Scientist: The target is a bacterial enzyme of the catechol 2,3-dioxygenase-like lactoylglutathione lyase family: MIEGLSHITFITRDLDKMEEVLTTILDAKKIYDSGDRTFSLSKERFFDIGGVWVAIMEGDPLSEKTYNHVAFKMGVDEYDDRLQRIRSLGLEIREGRSRVPGEGQSIYFYDYDNHMFELHSGTLEERLKRYAAG

The starting binder is an antibody Fv, numbered sequentially along each chain: VH: QVQLVQSGAEVKKPGASVKVSCKAFGYNFTRGAIHWVRQAPGQGLEWVGWIFIRIDKPRYAQKFQGRVTMTRDTSISTAYMELSRLRSDDTAVYYCARLAASEYSDDGSWGQGTMVTVSS VL: DIQMTQSPSSVSASVGDRVTIACQASQYINKDLNWYQQRPGKAPQLLIYAASNLASGVPSRFSGSGSGTDFTLTINSLQPEDFATYYCQQYRRLPLTFGGGTKLEIK

Where do they meet?

Colleague: Mainly along the target helix from E78 to L89, the following loop, and a helix bearing E20 and T24. Heavy-chain W50 and F52 cover target Q84 and S88, while heavy-chain CDR3 reaches target Y79 and D80. Light-chain D32 and R92 form salt bridges with target R87 and E95, respectively. All structures and binding outcomes here are computed, not measured.

Scientist: What does light-chain Y91→H + L96→F do?

Colleague: This candidate ranks higher than the start and becomes the current lead. Light-chain Y91 rests against target R87, whereas histidine hydrogen-bonds to it, including through backbone. Neither residue at light-chain position 96 makes steady contact at this stage. Heavy-chain A101 trades its backbone hydrogen bond to target R87 for contact with D80. The histidine's bonds may explain the gain, but neither mutation is tested alone.

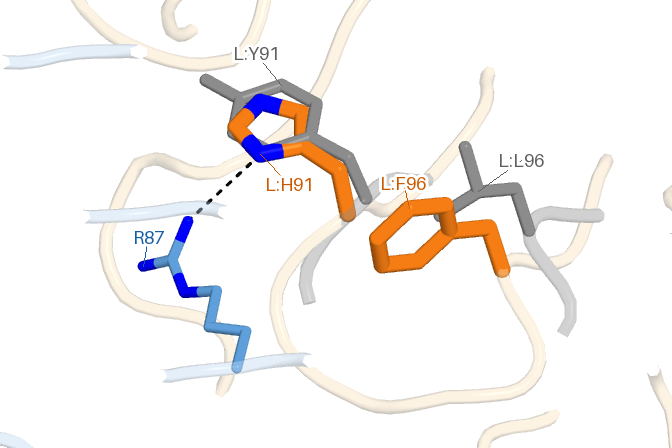
Light-chain Y91→H + L96→F near target R87, with old side chains gray, new ones orange and target residues blue. These views use one predicted model apiece and draw its polar contacts as dashes; the text counts only contacts that most of the models share.

Scientist: What about heavy-chain K57→L?

Colleague: It is predicted to be tolerated, ranking about level, so the lead stays. Leucine keeps contact with target T24 but gives up lysine's hydrogen bonds to T23 and T24. Those bonds seem dispensable, although heavy-chain A101 regains its bond to target R87, which could compensate.

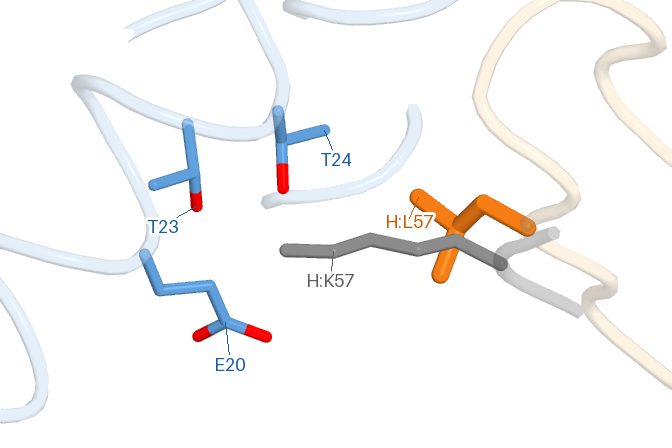
Heavy-chain K57→L with target E20, T23 and T24.

Scientist: And heavy-chain A101→K?

Colleague: Predicted binding is far weaker, and alanine stays. Its small side chain lies against target D80 and Q84, while the lysine version cannot be placed reliably. A positive charge might suit aspartate, but there is probably too little room against the helix.

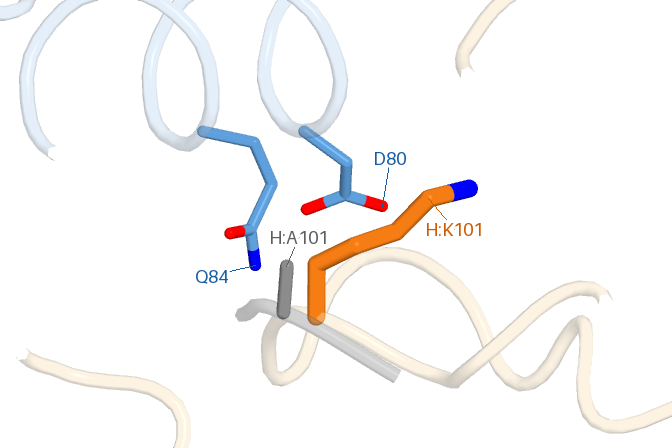
Heavy-chain A101→K beside target D80 and Q84.

Scientist: How does light-chain R92→E fare?

Colleague: It ranks lower and is dropped. The arginine sits near the like-charged target R87 but forms a salt bridge with E95. Glutamate's position is uncertain; plausibly, turning that bridge into repulsion costs more than any relief near R87 returns.

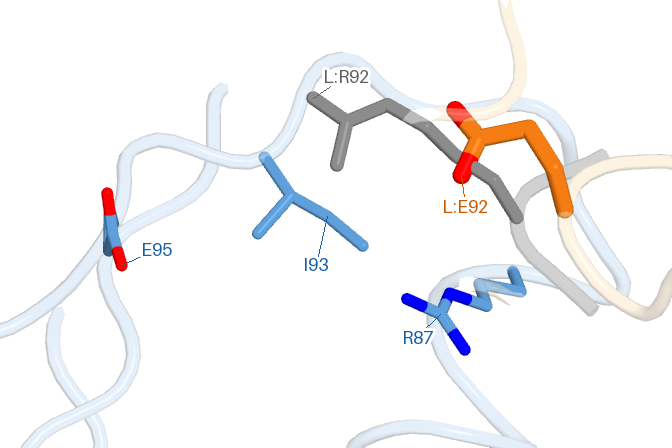
Light-chain R92→E with target R87, I93 and E95.

Scientist: What happens with heavy-chain S105→W + light-chain D32→E?

Colleague: The pair is predicted to be severely damaging, and neither is kept. In the lead, the serine only grazes target D80 and the aspartate pairs with target R87. No dependable arrangement emerges for the candidate. Tryptophan may crowd the interface, or the longer glutamate may misalign the salt bridge; their effects cannot be separated.

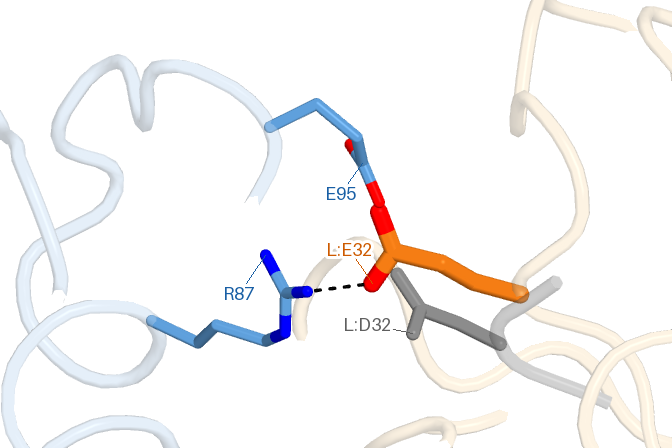
Light-chain D32→E near target R87 and E95.

Scientist: And heavy-chain R54→E?

Colleague: Predicted binding is about the same, so the lead holds. Arginine lies near the positive target residues R82 and R85. Glutamate gains a salt bridge to R85 but approaches the target's negative D27 and D81. This mixed patch apparently offers either charge some repulsion.

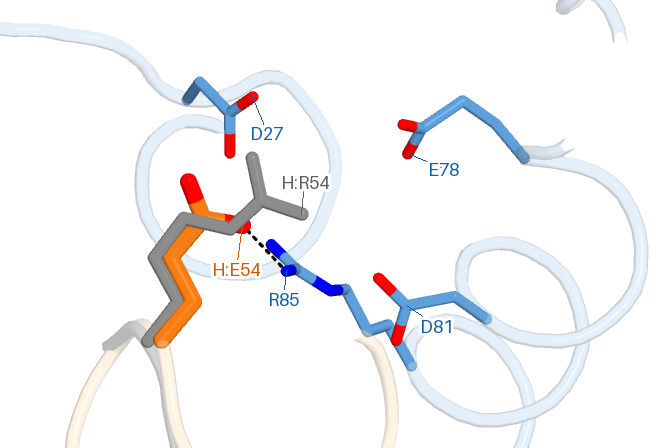
Heavy-chain R54→E among target D27, E78, D81 and R85.

Scientist: What does heavy-chain I55→E do?

Colleague: The modelled interaction gets much weaker, so isoleucine remains. It nestles against target T24 and R85, whereas glutamate yields no trustworthy placement. Despite its charged tip, R85 has a hydrocarbon stem, which together with threonine's methyl group may favor a nonpolar partner.

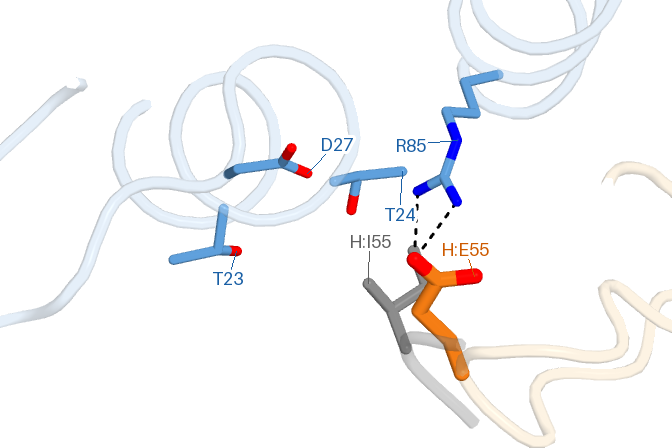
Heavy-chain I55→E with target T23, T24, D27 and R85.

Scientist: How about heavy-chain S105→R?

Colleague: It ranks about level and is not adopted. Arginine leans on target D80, which serine hardly reaches, but heavy-chain A101 loses its own contact there. The changes may cancel, and the opposite charges form no salt bridge.

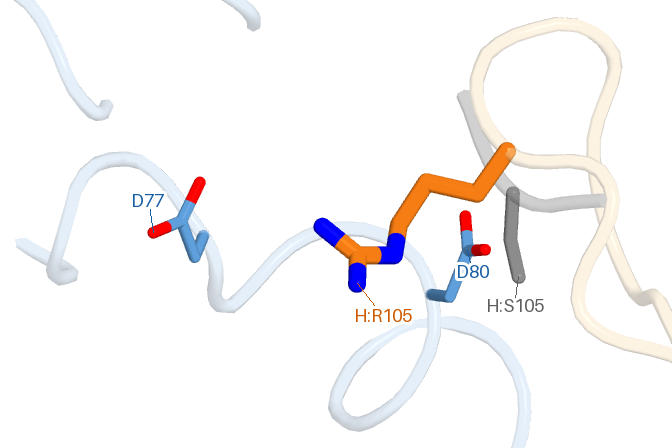
Heavy-chain S105→R near target D77 and D80.

Scientist: And heavy-chain S102→K?

Colleague: That candidate is predicted to bind far worse and is set aside. Serine fits against target Y79 and hydrogen-bonds to D80. With lysine, the geometry is unresolved. A short hydroxyl side chain probably makes a close bond that a long, flexible one cannot reproduce.

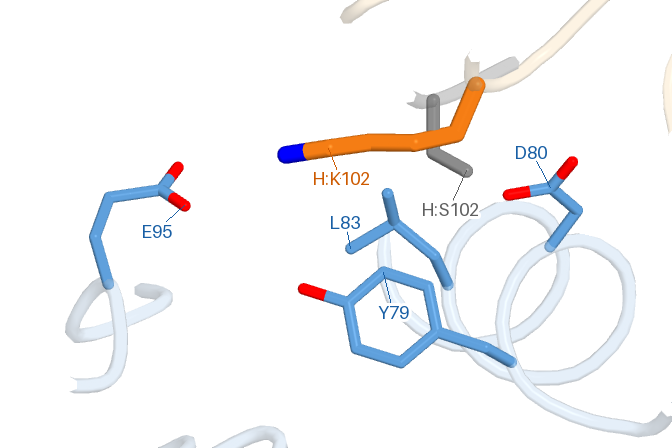
Heavy-chain S102→K with target Y79, D80, L83 and E95.

Scientist: What comes of heavy-chain K57→Q?

Colleague: The modelled interaction is essentially unchanged, and lysine stays. Glutamine still touches and hydrogen-bonds to target T24 but loses the bond to T23. Together with the leucine result, this suggests that the current lead needs no charge here.

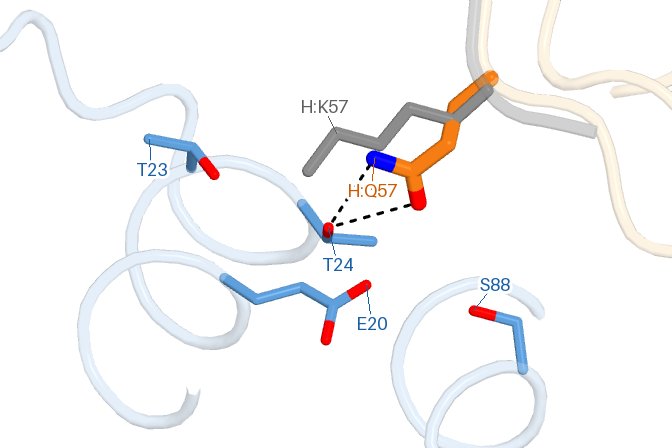
Heavy-chain K57→Q with target E20, T23, T24 and S88.

Scientist: What about heavy-chain F52→D + light-chain R92→E?

Colleague: It ranks far lower and is discarded. In the lead, the phenylalanine covers target Q84, R85 and S88, and the arginine pairs with target E95. Neither replacement can be positioned with confidence. Light-chain R92→E alone is predicted to be less damaging, so aspartate probably adds harm, perhaps by putting charge where nonpolar contact is favored.

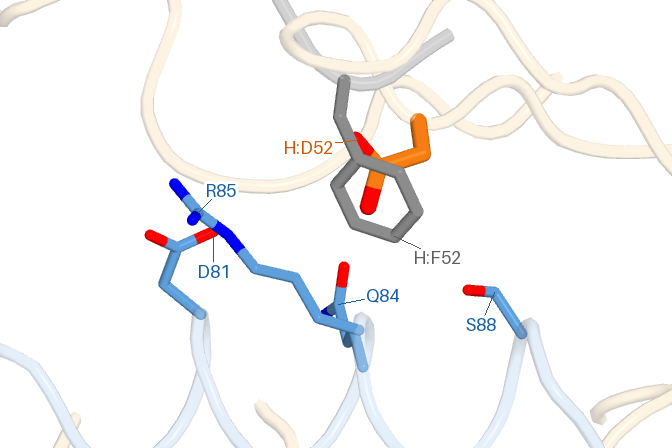
Heavy-chain F52→D with target D81, Q84, R85 and S88.

Scientist: And heavy-chain F52→L?

Colleague: Predicted binding is far stronger, making this the current lead. Leucine keeps the ring's contacts with target Q84 and R85 but leaves S88. Elsewhere, heavy-chain K57 gains a salt bridge to target E20, heavy-chain A101 recovers its backbone bond to target R87, and light-chain R92 hydrogen-bonds to the backbone of target I93.

There are losses too: heavy-chain R31 and I55 no longer rest against target D77 and T24, respectively, and heavy-chain H35 loses its hydrogen bond to target Q84. A smaller side chain that is still nonpolar may let the whole interface settle more favorably.

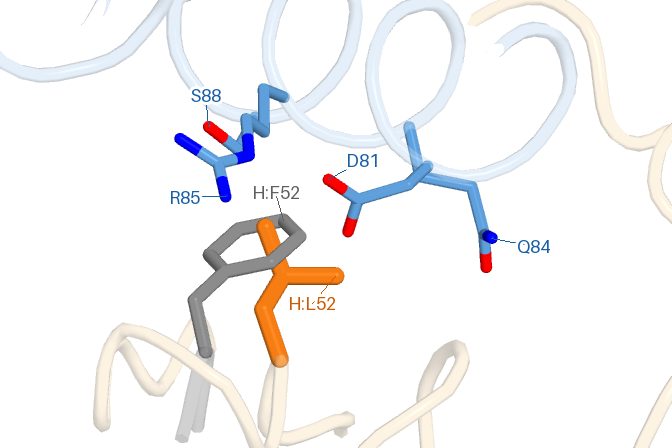
Heavy-chain F52→L with target D81, Q84, R85 and S88.

Scientist: How does light-chain H91→E fare?

Colleague: It is predicted to be tolerated without real gain, so histidine remains. Glutamate keeps the backbone hydrogen bond with target R87 but loses histidine's other bond to it, and no salt bridge appears. Heavy-chain S105 gains a hydrogen bond to target D80, possibly offsetting the loss.

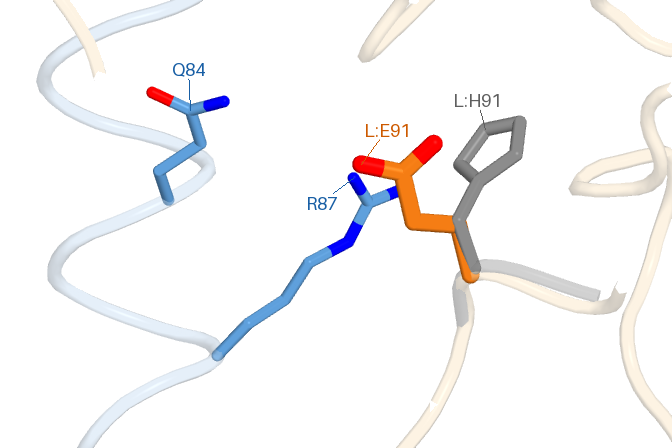
Light-chain H91→E near target Q84 and R87.

Scientist: What about heavy-chain A100→P?

Colleague: It is predicted to be advantageous and joins the current lead. Neither residue steadily touches the target, so contacts do not explain this. Proline restricts the backbone and might steady the loop carrying heavy-chain A101 and S102.

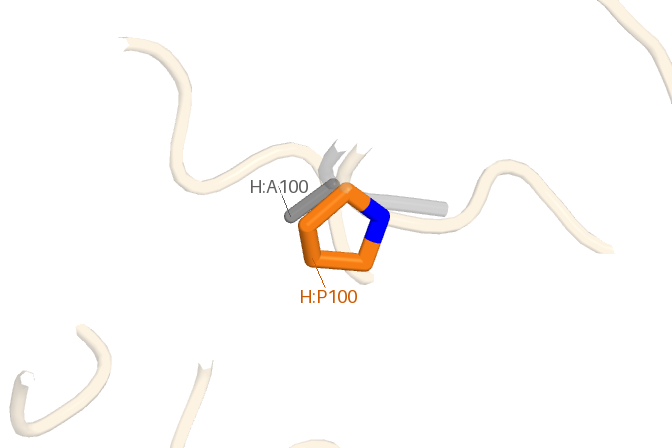
Heavy-chain A100→P, with no target residue close enough to draw.

Scientist: And heavy-chain R54→K?

Colleague: It ranks about the same, leaving the lead unchanged. Arginine now forms salt bridges with target E78 and D81 while lying near R82 and R85. Lysine loses those bridges and stays near only R85 of that positive pair. As with glutamate, attraction and repulsion may roughly balance.

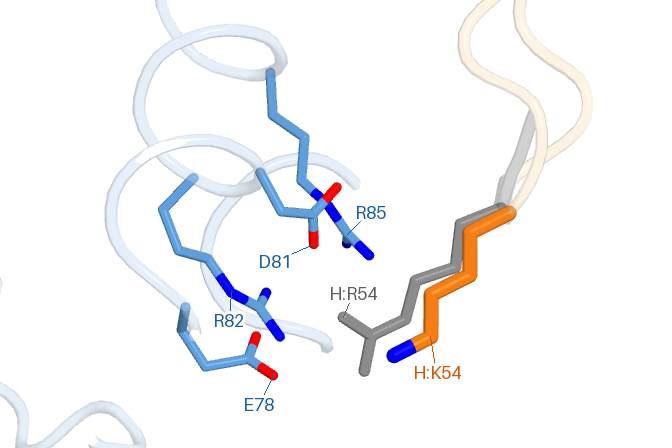
Heavy-chain R54→K among target E78, D81, R82 and R85.

Scientist: Which design is best overall?

Colleague: The one carrying heavy-chain F52→L + A100→P and light-chain Y91→H + L96→F. It ranks far higher than the start, with a confidently predicted interface in which light-chain F96 now touches target R87.

Its sequence is: VH: QVQLVQSGAEVKKPGASVKVSCKAFGYNFTRGAIHWVRQAPGQGLEWVGWILIRIDKPRYAQKFQGRVTMTRDTSISTAYMELSRLRSDDTAVYYCARLPASEYSDDGSWGQGTMVTVSS VL: DIQMTQSPSSVSASVGDRVTIACQASQYINKDLNWYQQRPGKAPQLLIYAASNLASGVPSRFSGSGSGTDFTLTINSLQPEDFATYYCQQHRRLPFTFGGGTKLEIK

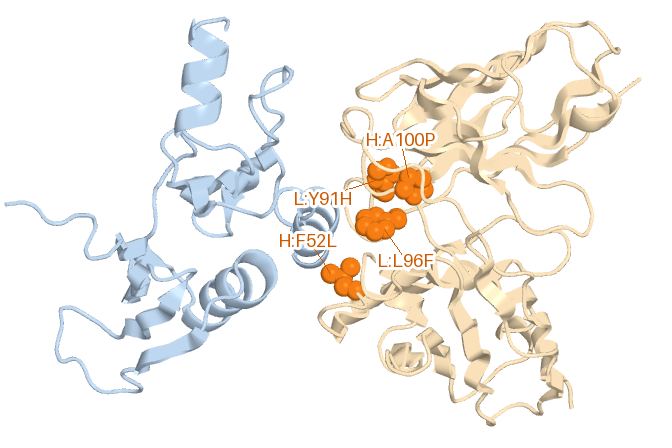
The final complex, with the target pale blue, the binder pale orange and side chains that differ from the start as orange spheres.

Scientist: So what does this target want from a binder?

Colleague: The predictions favor nonpolar side chains against target Q84 and R85: leucine at heavy-chain 52 and isoleucine at 55, beside the unvaried heavy-chain W50. Near target Y79 and D80, they favor small residues, heavy-chain A101 and S102, preceded by proline. On the light chain, they favor H91 with F96 around target R87, though glutamate also serves at 91, and retain D32 and R92 as salt-bridge partners for target R87 and E95.

Heavy-chain 54 and 57 accept varied side chains, and 105 accepts arginine. The predictions argue against lysine at heavy-chain 101 or 102, acids at heavy-chain 55, light-chain 92 and probably heavy-chain 52, and the combination of heavy-chain S105→W + light-chain D32→E. An opposite charge nearby on the target is not enough to justify a mutation; size and fit appear to matter more.